The starting design was a 64-residue minibinder that sat against the energy transducer TonB from Massilia, with one of its strands laid alongside a strand of the target.

Target sequence: MKPSLGMLAASAMAAAVMAGCTQAPMAEQAAANPNATQQPVVNFASCQRPVYPPQALADKIEGTSTIGFLVGPDGKVIASKVYTSSGNASLDEAARSAISQCTFRPPSHKGKPAQAWIPVQYVWKMD

Starting binder sequence: QEEEEDEDSYLRYIKRFKNGILAQLFYDDGDAYLVIVYGNWIIVVSSSKEIIERMYELLKLNEQ

Modelled complex:
Amino acid sequence: MKPSLGMLAASAMAAAVMAGCTQAPMAEQAAANPNATQQPVVNFASCQRPVYPPQALADKIEGTSTIGFLVGPDGKVIASKVYTSSGNASLDEAARSAISQCTFRPPSHKGKPAQAWIPVQYVWKMD
Amino acid sequence: QEEEEDEDSYLRYIKRFKNGILAQLFYDDGDAYLVIVYGNWIIVVSSSKEIIERMYELLKLNEQ
Repeated sequence: MKPSLGMLAASAMAAAVMAGCTQAPMAEQAAANPNATQQPVVNFASCQRPVYPPQALADKIEGTSTIGFLVGPDGKVIASKVYTSSGNASLDEAARSAISQCTFRPPSHKGKPAQAWIPVQYVWKMD
Repeated sequence: QEEEEDEDSYLRYIKRFKNGILAQLFYDDGDAYLVIVYGNWIIVVSSSKEIIERMYELLKLNEQ
């Protein structure tokens, strides 16, 4: 049941056009709040600007990292975890560190601020 | 571009599509970012301005 590689290829690009998140969501319901349905909103202007890692850029390496961010009731990232690597550790770390600095709209549970894991796909594309 | 703090968001476009996608397009010195929110997912695409603009236009066409 786990062709370990096929999952990456199938979901990366489709996410931009819709169907890309068929696998992770249910397992990631560890998003603490099964009834917390408020759409997460990241304030991307608050993020550290990700820099294409120089070695990956020189080697023309692209990829998609899927990273979970634990967002607290104040909208700040408390923790992060790479769920699926892009295949390049530098791309994964660049995305993780940049998004860790973002402010999010706080997750809520029954109308009150709460914490939750928020999945982010970060796509590094060159051309 | 001395007004970067007034344009501090550098947010160029924001659109909430009827299919539930929220898309935001940001520019920063020749780079661009497309931030897509759908359901519980956030997708960030980092690329050149040209690529990001093309992707944003495709999102608009798919709504129609």

Every structure and every change in binding described here was computed, and none was confirmed by measurement.

On the binder's fourth strand, Ile42, Val44 and Ser46 made backbone hydrogen bonds along the target from Pro119 to Lys125, while their side chains met a largely hydrophobic surface. From neighboring strands, the binder's Phe26, Tyr33 and Val35 gathered around target Phe44, and its Asp28 formed a salt bridge with target Arg49. Each round mutated the running best, which at first was this design.

The first round put serine in place of Leu22, lysine in place of Tyr33 and tyrosine in place of Asn40. Once these mutations were in, the binder was predicted to bind far more loosely. Tyr33 had rested on target Phe44 and Pro50, whereas the other two only grazed the target. The variant could not be placed reliably. Losing the ring at 33 was a plausible cause, but the three effects could not be separated.

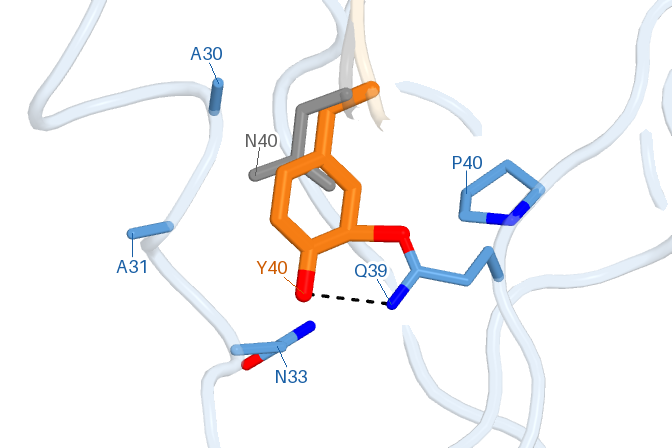
Tyrosine in place of Asn40 near target Gln39 and Pro40, with the old side chain gray, the new one orange and target residues blue. Each close-up shows one of several predicted models, with close polar atoms joined by dashes; the text counts only contacts that most of the models share.

With phenylalanine in place of Gln24, predicted binding was far worse. This second-strand glutamine had only brushed target Val42, and the variant had no dependable fit. A rigid ring may have crowded the site, though so faint a contact did little to explain the loss.

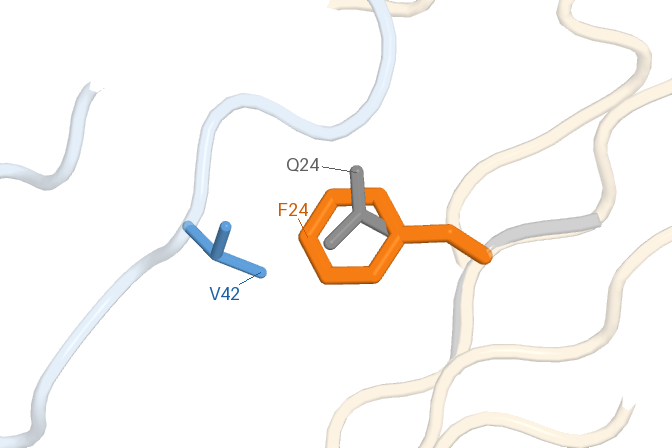
Phenylalanine in place of Gln24, laid onto the earlier pose beside target Val42.

The model said that leucine in place of Ser46 weakened the interface. Serine had hydrogen-bonded to target Tyr122 and nestled against it and Trp124. No trustworthy pose emerged for leucine, whose side chain cannot make that bond, so the polar contact may have mattered.

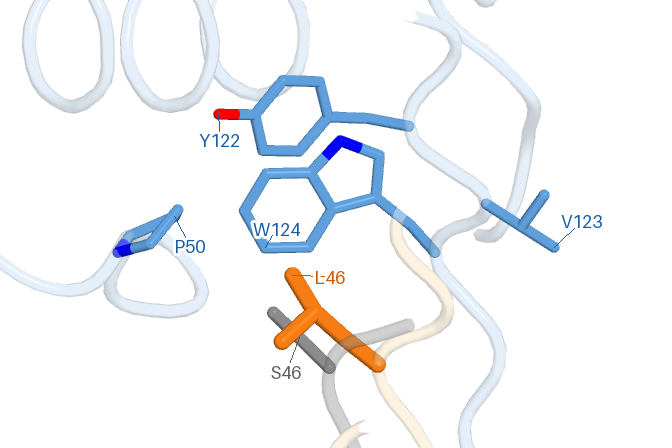
Leucine in place of Ser46, with target Pro50, Tyr122, Val123 and Trp124.

In predicted binding, the variant with aspartate in place of Tyr33 was impaired. The tyrosine had reached from the third strand to cover target Phe44 and Pro50. Where the variant sat was uncertain, but a short, charged side chain presumably made a poor partner for those nonpolar rings.

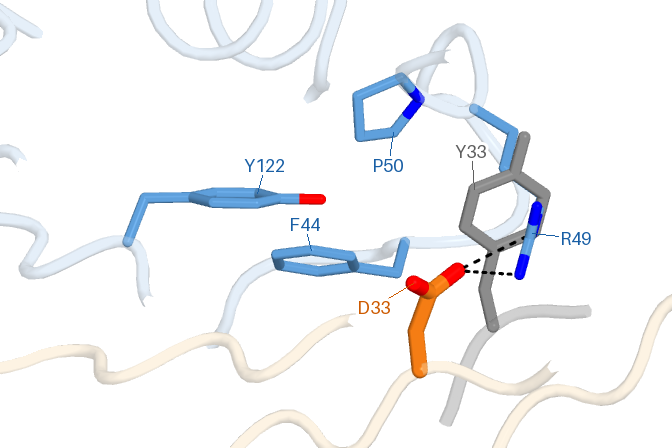
Aspartate in place of Tyr33, with target Phe44, Arg49, Pro50 and Tyr122.

The next round combined tyrosine in place of Arg16, tyrosine in place of Gly39 and glutamate in place of Ile42, and the computed effect on binding was strongly unfavorable. Arg16 had hydrogen-bonded to target Gln39, Gly39 had lain at the rim, and Ile42 had sat among target Pro40, Val42, Phe104, Ile118 and Val120. No convincing complex resulted. Burying a charge in that greasy patch looked costly, although either tyrosine could also have contributed.

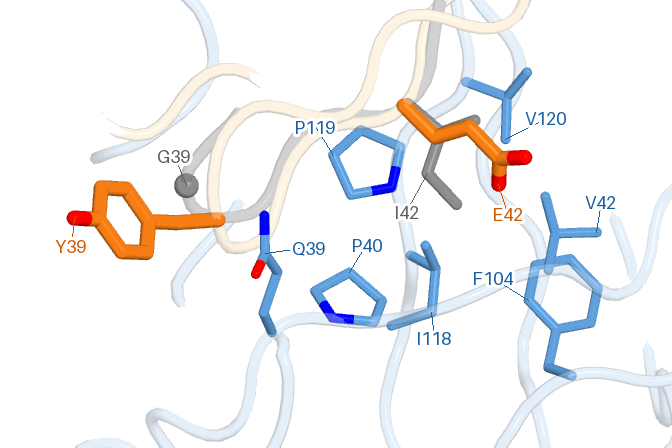
Glutamate in place of Ile42 and tyrosine in place of Gly39, laid onto the earlier pose near target Gln39, Pro40, Val42, Phe104, Ile118 and Val120.

On its own, leucine in place of Gly39 was expected to leave the binder binding much less tightly. The glycine, in the loop before the fourth strand, had skimmed target Gln39 and Pro40, and the variant found no clear position. Those contacts explained little. Perhaps the turn needed backbone angles that glycine adopts most easily.

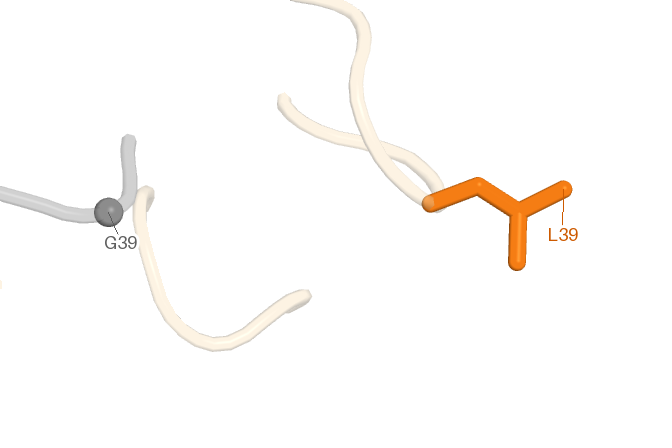
Leucine in place of Gly39, laid onto the earlier pose, with no target residue near enough to draw.

Once tyrosine stood in place of Val45, the binder was predicted to bind about as before. The pose shifted, but tyrosine leaned on target Val123 just as valine had. Side chains alternate faces along a strand, so this one probably pointed away from the main patch and had room to spare. The valine stayed.

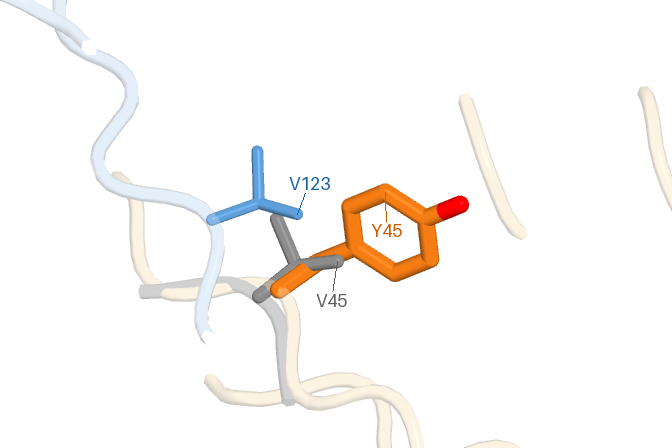
Tyrosine in place of Val45, beside target Val123.

With tryptophan in place of Ser47, modelled binding was much worse. Serine had lain against target Lys125 and hydrogen-bonded to its backbone. The variant's placement was unresolved, and a bulky indole seemed unlikely to reproduce a bond made so close to the main chain.

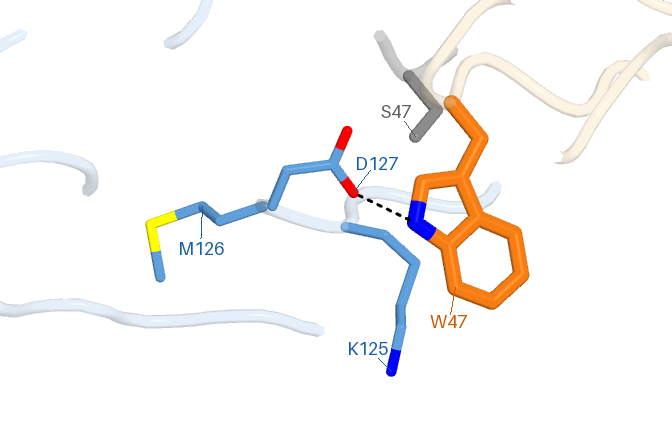
Tryptophan in place of Ser47, with target Lys125, Met126 and Asp127.

According to the model, glutamate in place of Ser47 greatly weakened the interface. Again there was no reliable pose. Glutamate might seem a natural partner for target Lys125, but serine's bond had been to the backbone, and target Asp127 lay nearby with a like charge. Both replacements suggested that a small hydroxyl suited this spot.

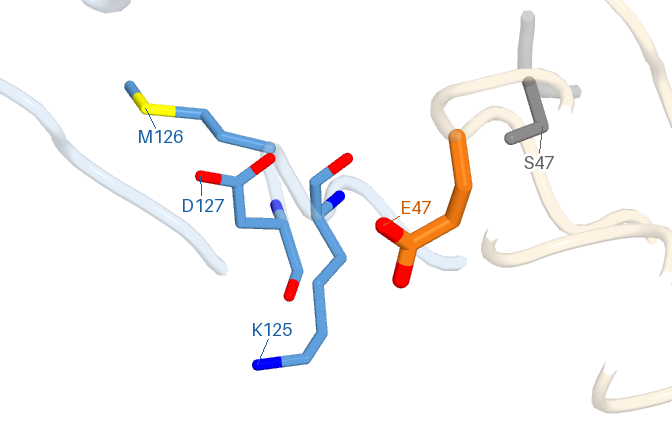
Glutamate in place of Ser47, with target Lys125, Met126 and Asp127.

Binding-wise, the variant with histidine in place of Val44 was predicted to be impaired. Valine had pressed against target Phe44 and Tyr122 in the middle of the paired strand. Histidine's contacts could not be established, but its polar ring was probably a poor match for this sheltered, hydrophobic site.

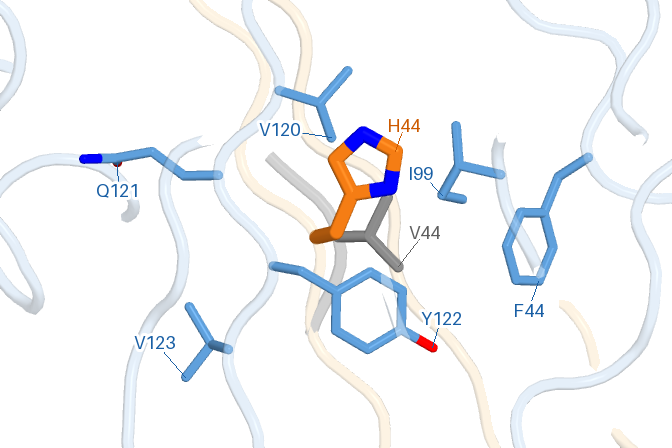
Histidine in place of Val44, laid onto the earlier pose among target Phe44, Ile99, Val120 and Tyr122.

For glycine in place of Tyr33, the predicted effect on binding was unfavorable. The mutation removed the side chain that had covered target Phe44 and Pro50, and left the pose in doubt. Since glycine added no charge, the result pointed to the missing ring, though a more flexible strand could also have played a part.

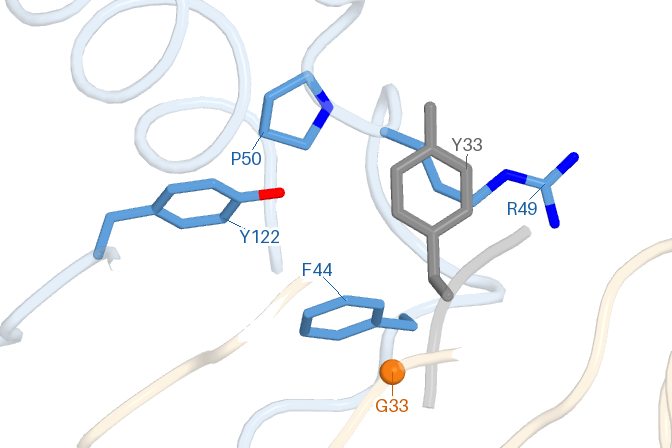
Glycine in place of Tyr33, with target Phe44, Arg49, Pro50 and Tyr122.

Isoleucine in place of Val44 was expected to leave the binder binding more tightly. In a shifted pose, it kept valine's contacts with target Phe44 and Tyr122 and the backbone bonds to Gln121 and Val123, and it also reached target Ile99 and Val120. The extra carbon apparently filled spare hydrophobic space while preserving the branched shape that strands favor. This variant became the running best.

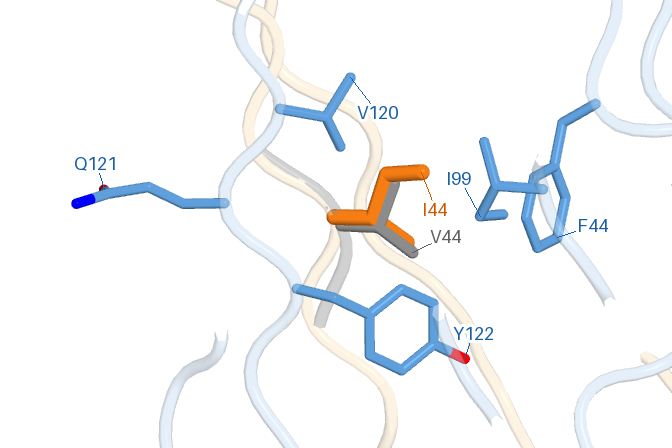
Isoleucine in place of Val44, among target Phe44, Ile99, Val120, Gln121 and Tyr122.

Once glutamine was put in place of Tyr33, the binder was computed to bind more loosely than the running best. Glutamine still touched target Phe44 and Pro50, so the partners alone did not explain the loss. As with aspartate and glycine, the likely shortfall was the broad nonpolar face of an aromatic ring.

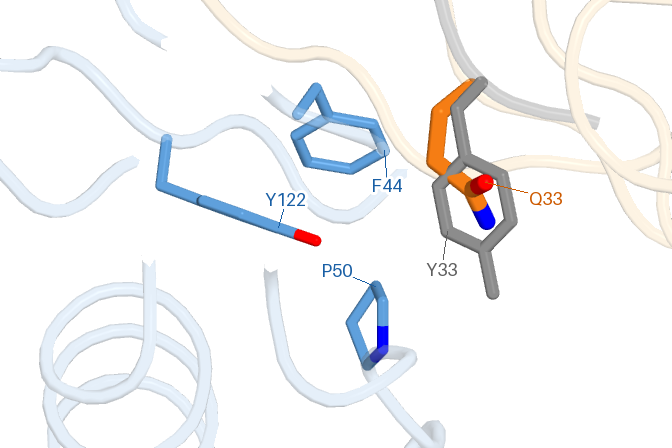
Glutamine in place of Tyr33, with the old binder laid onto the new pose near target Phe44, Pro50 and Tyr122.

With tyrosine in place of Ser48, predicted binding was better. Serine had scarcely reached target Asp127, whereas tyrosine lay against it and hydrogen-bonded to it through the backbone. As the pose moved, the binder's Ser47 and Lys49 also gained hydrogen bonds to Asp127, while its Ser46 lost packing on target Tyr122 and backbone bonds to Val123 and Lys125. The new hold at the strand's end seemed to outweigh those losses, and Tyr48 joined Ile44 in the running best.

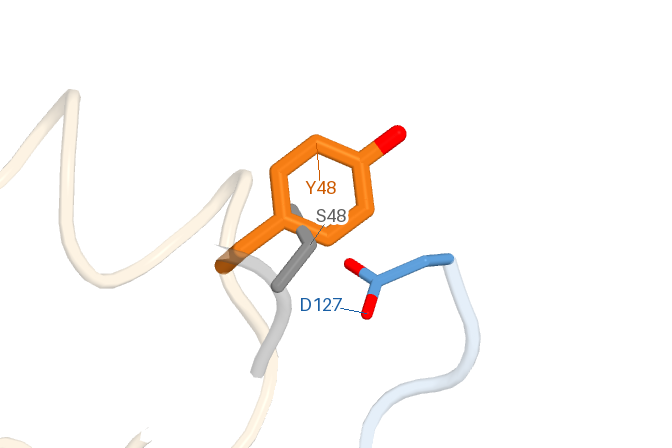
Tyrosine in place of Ser48, with the old binder laid onto the new pose beside target Asp127.

Then came phenylalanine in place of Tyr33, histidine in place of Ser46 and leucine in place of Glu63, which the model said greatly strengthened the interface. Ser46 had by now been only lightly engaged. Histidine fitted against target Pro50, Val51, Tyr122 and Trp124, hydrogen-bonded to Tyr122, and recovered the backbone bonds to Val123 and Lys125. At binder position 33, tyrosine had lately touched target Phe44 and Arg49, and phenylalanine covered Phe44 and Pro50. Position 63, on the binder's helix, made no lasting contact before or after.

The pose also changed, bringing binder Tyr10 against target Arg49 and binder Phe26 against target Ala45, while contacts with target Gln39 fell away. Histidine showed the most visible gain, but this round could not divide the credit. All three mutations were carried forward.

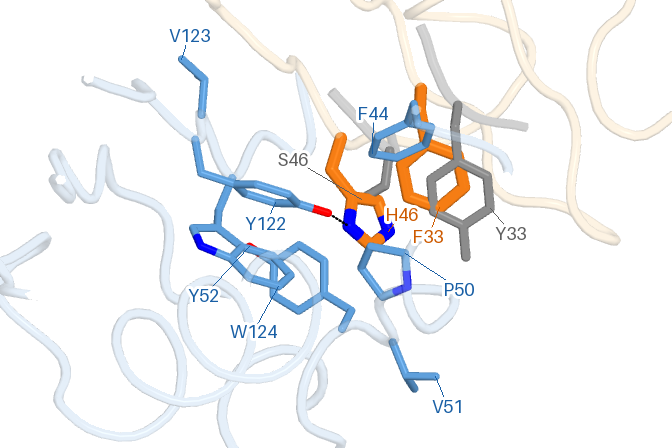
Histidine in place of Ser46 and phenylalanine in place of Tyr33, with the old binder laid onto the new pose near target Phe44, Pro50, Val51, Tyr122 and Trp124.

In modelled binding, the variant with valine in place of His46 was severely impaired. Valine kept the backbone pairing and still met target Pro50, Tyr122 and Trp124, but lost target Val51 and the hydrogen bond to Tyr122. The binder shifted, and its Tyr10 and Phe26 left target Ala45. Strand pairing and hydrophobic contact were apparently no substitute for histidine's polar ring.

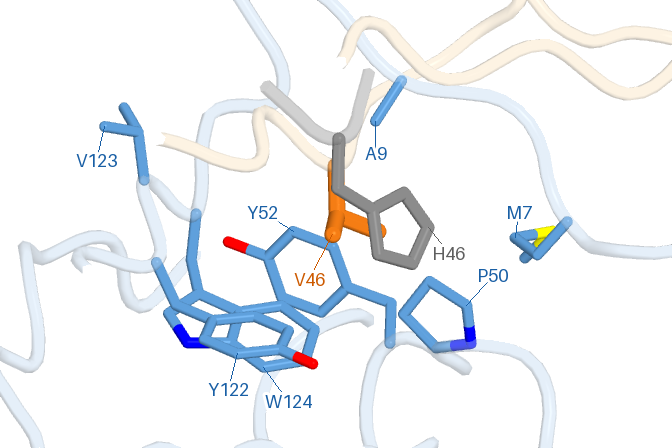
Valine in place of His46, with target Pro50, Tyr52, Tyr122, Val123 and Trp124.

For phenylalanine in place of Ile51, the computed effect on binding was unfavorable. From the binder's helix, isoleucine had rested on target Met126 and Asp127, while phenylalanine met Lys125 instead. The altered pose added contacts elsewhere, including binder Ile42 with target Phe104, yet the larger ring seemed to fit the target's tail less well.

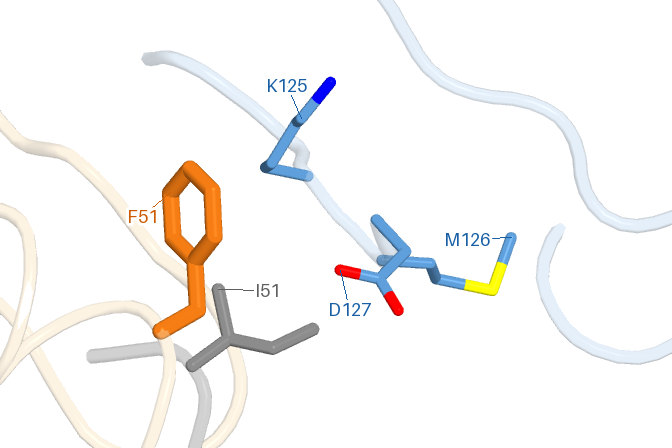
Phenylalanine in place of Ile51, with target Lys125, Met126 and Asp127.

Leucine in place of Trp41 was expected to leave the binder binding far less tightly. The local contacts did not explain this, since tryptophan had no consistent target partner in the running best and leucine touched target Pro119 and Gln121. The binder did move, with its Phe33 leaving target Pro50 and its Tyr10 leaving target Arg49, so tryptophan may have supported the fold or pose indirectly.

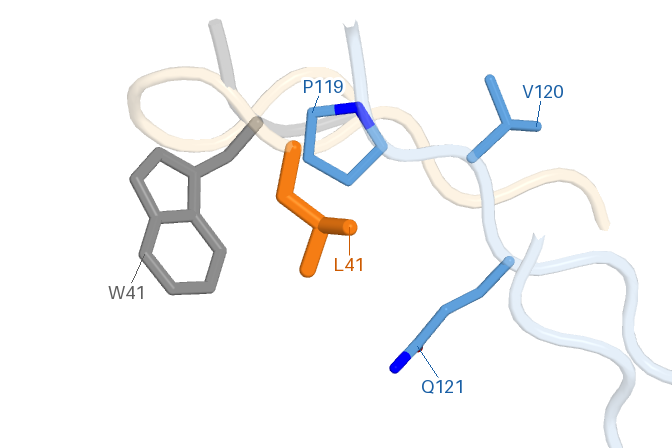
Leucine in place of Trp41, with the old binder laid onto the new pose beside target Pro119, Val120 and Gln121.

Once methionine stood in place of His46, the binder was predicted to bind much more loosely. In a displaced pose, methionine touched target Tyr122, Trp124 and Lys125, but gave up Pro50, Val51, the hydrogen bond to Tyr122 and the backbone pairing at this position. Like leucine and valine, it offered hydrophobic bulk where the site appeared to want a hydrogen-bonding side chain too.

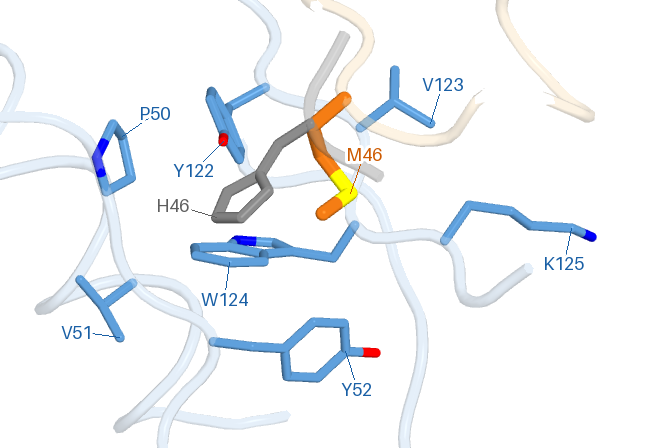
Methionine in place of His46, with target Pro50, Val51, Tyr122, Trp124 and Lys125.

The best design overall therefore carried Phe33, Ile44, His46, Tyr48 and Leu63. Its predicted binding ranked far above that of the start, and its interface was modelled with confidence.

Final binder sequence: QEEEEDEDSYLRYIKRFKNGILAQLFYDDGDAFLVIVYGNWIIIVHSYKEIIERMYELLKLNLQ

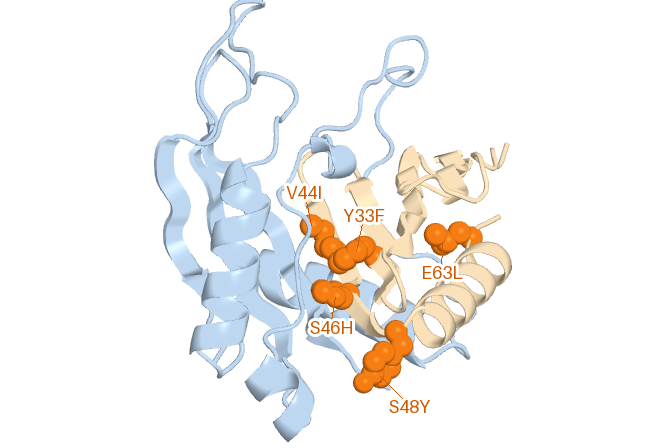
The whole final complex, with the target pale blue, the binder pale orange and the side chains that differ from the start as orange spheres.

What the predictions favored was a binder strand paired with the target from Gln121 to Lys125, with binder positions 42, 44 and 46 carrying the core of the interface. Position 44 did best with isoleucine, branched and long enough to reach target Ile99 and Val120. Hydrophobic Ile42 appeared to suit its patch, though it was never changed alone. Position 46 favored histidine, which could both pack and hydrogen-bond to target Tyr122. Around that core, the preferred binder had an aromatic ring at 33 over target Phe44 and Pro50, a small serine at 47, and Tyr48 and Ile51 against the target's tail. Position 45 tolerated tyrosine, and the separate value of Leu63 remained unknown.

The predictions argued against replacing the binder's Gly39 or Trp41 with leucine, or its Gln24 with phenylalanine, however little those residues touched the target. At the interface itself, the things to avoid were losing the ring at 33, a polar ring at 44, a purely hydrophobic side chain at 46, bulk or negative charge at 47, and phenylalanine at 51.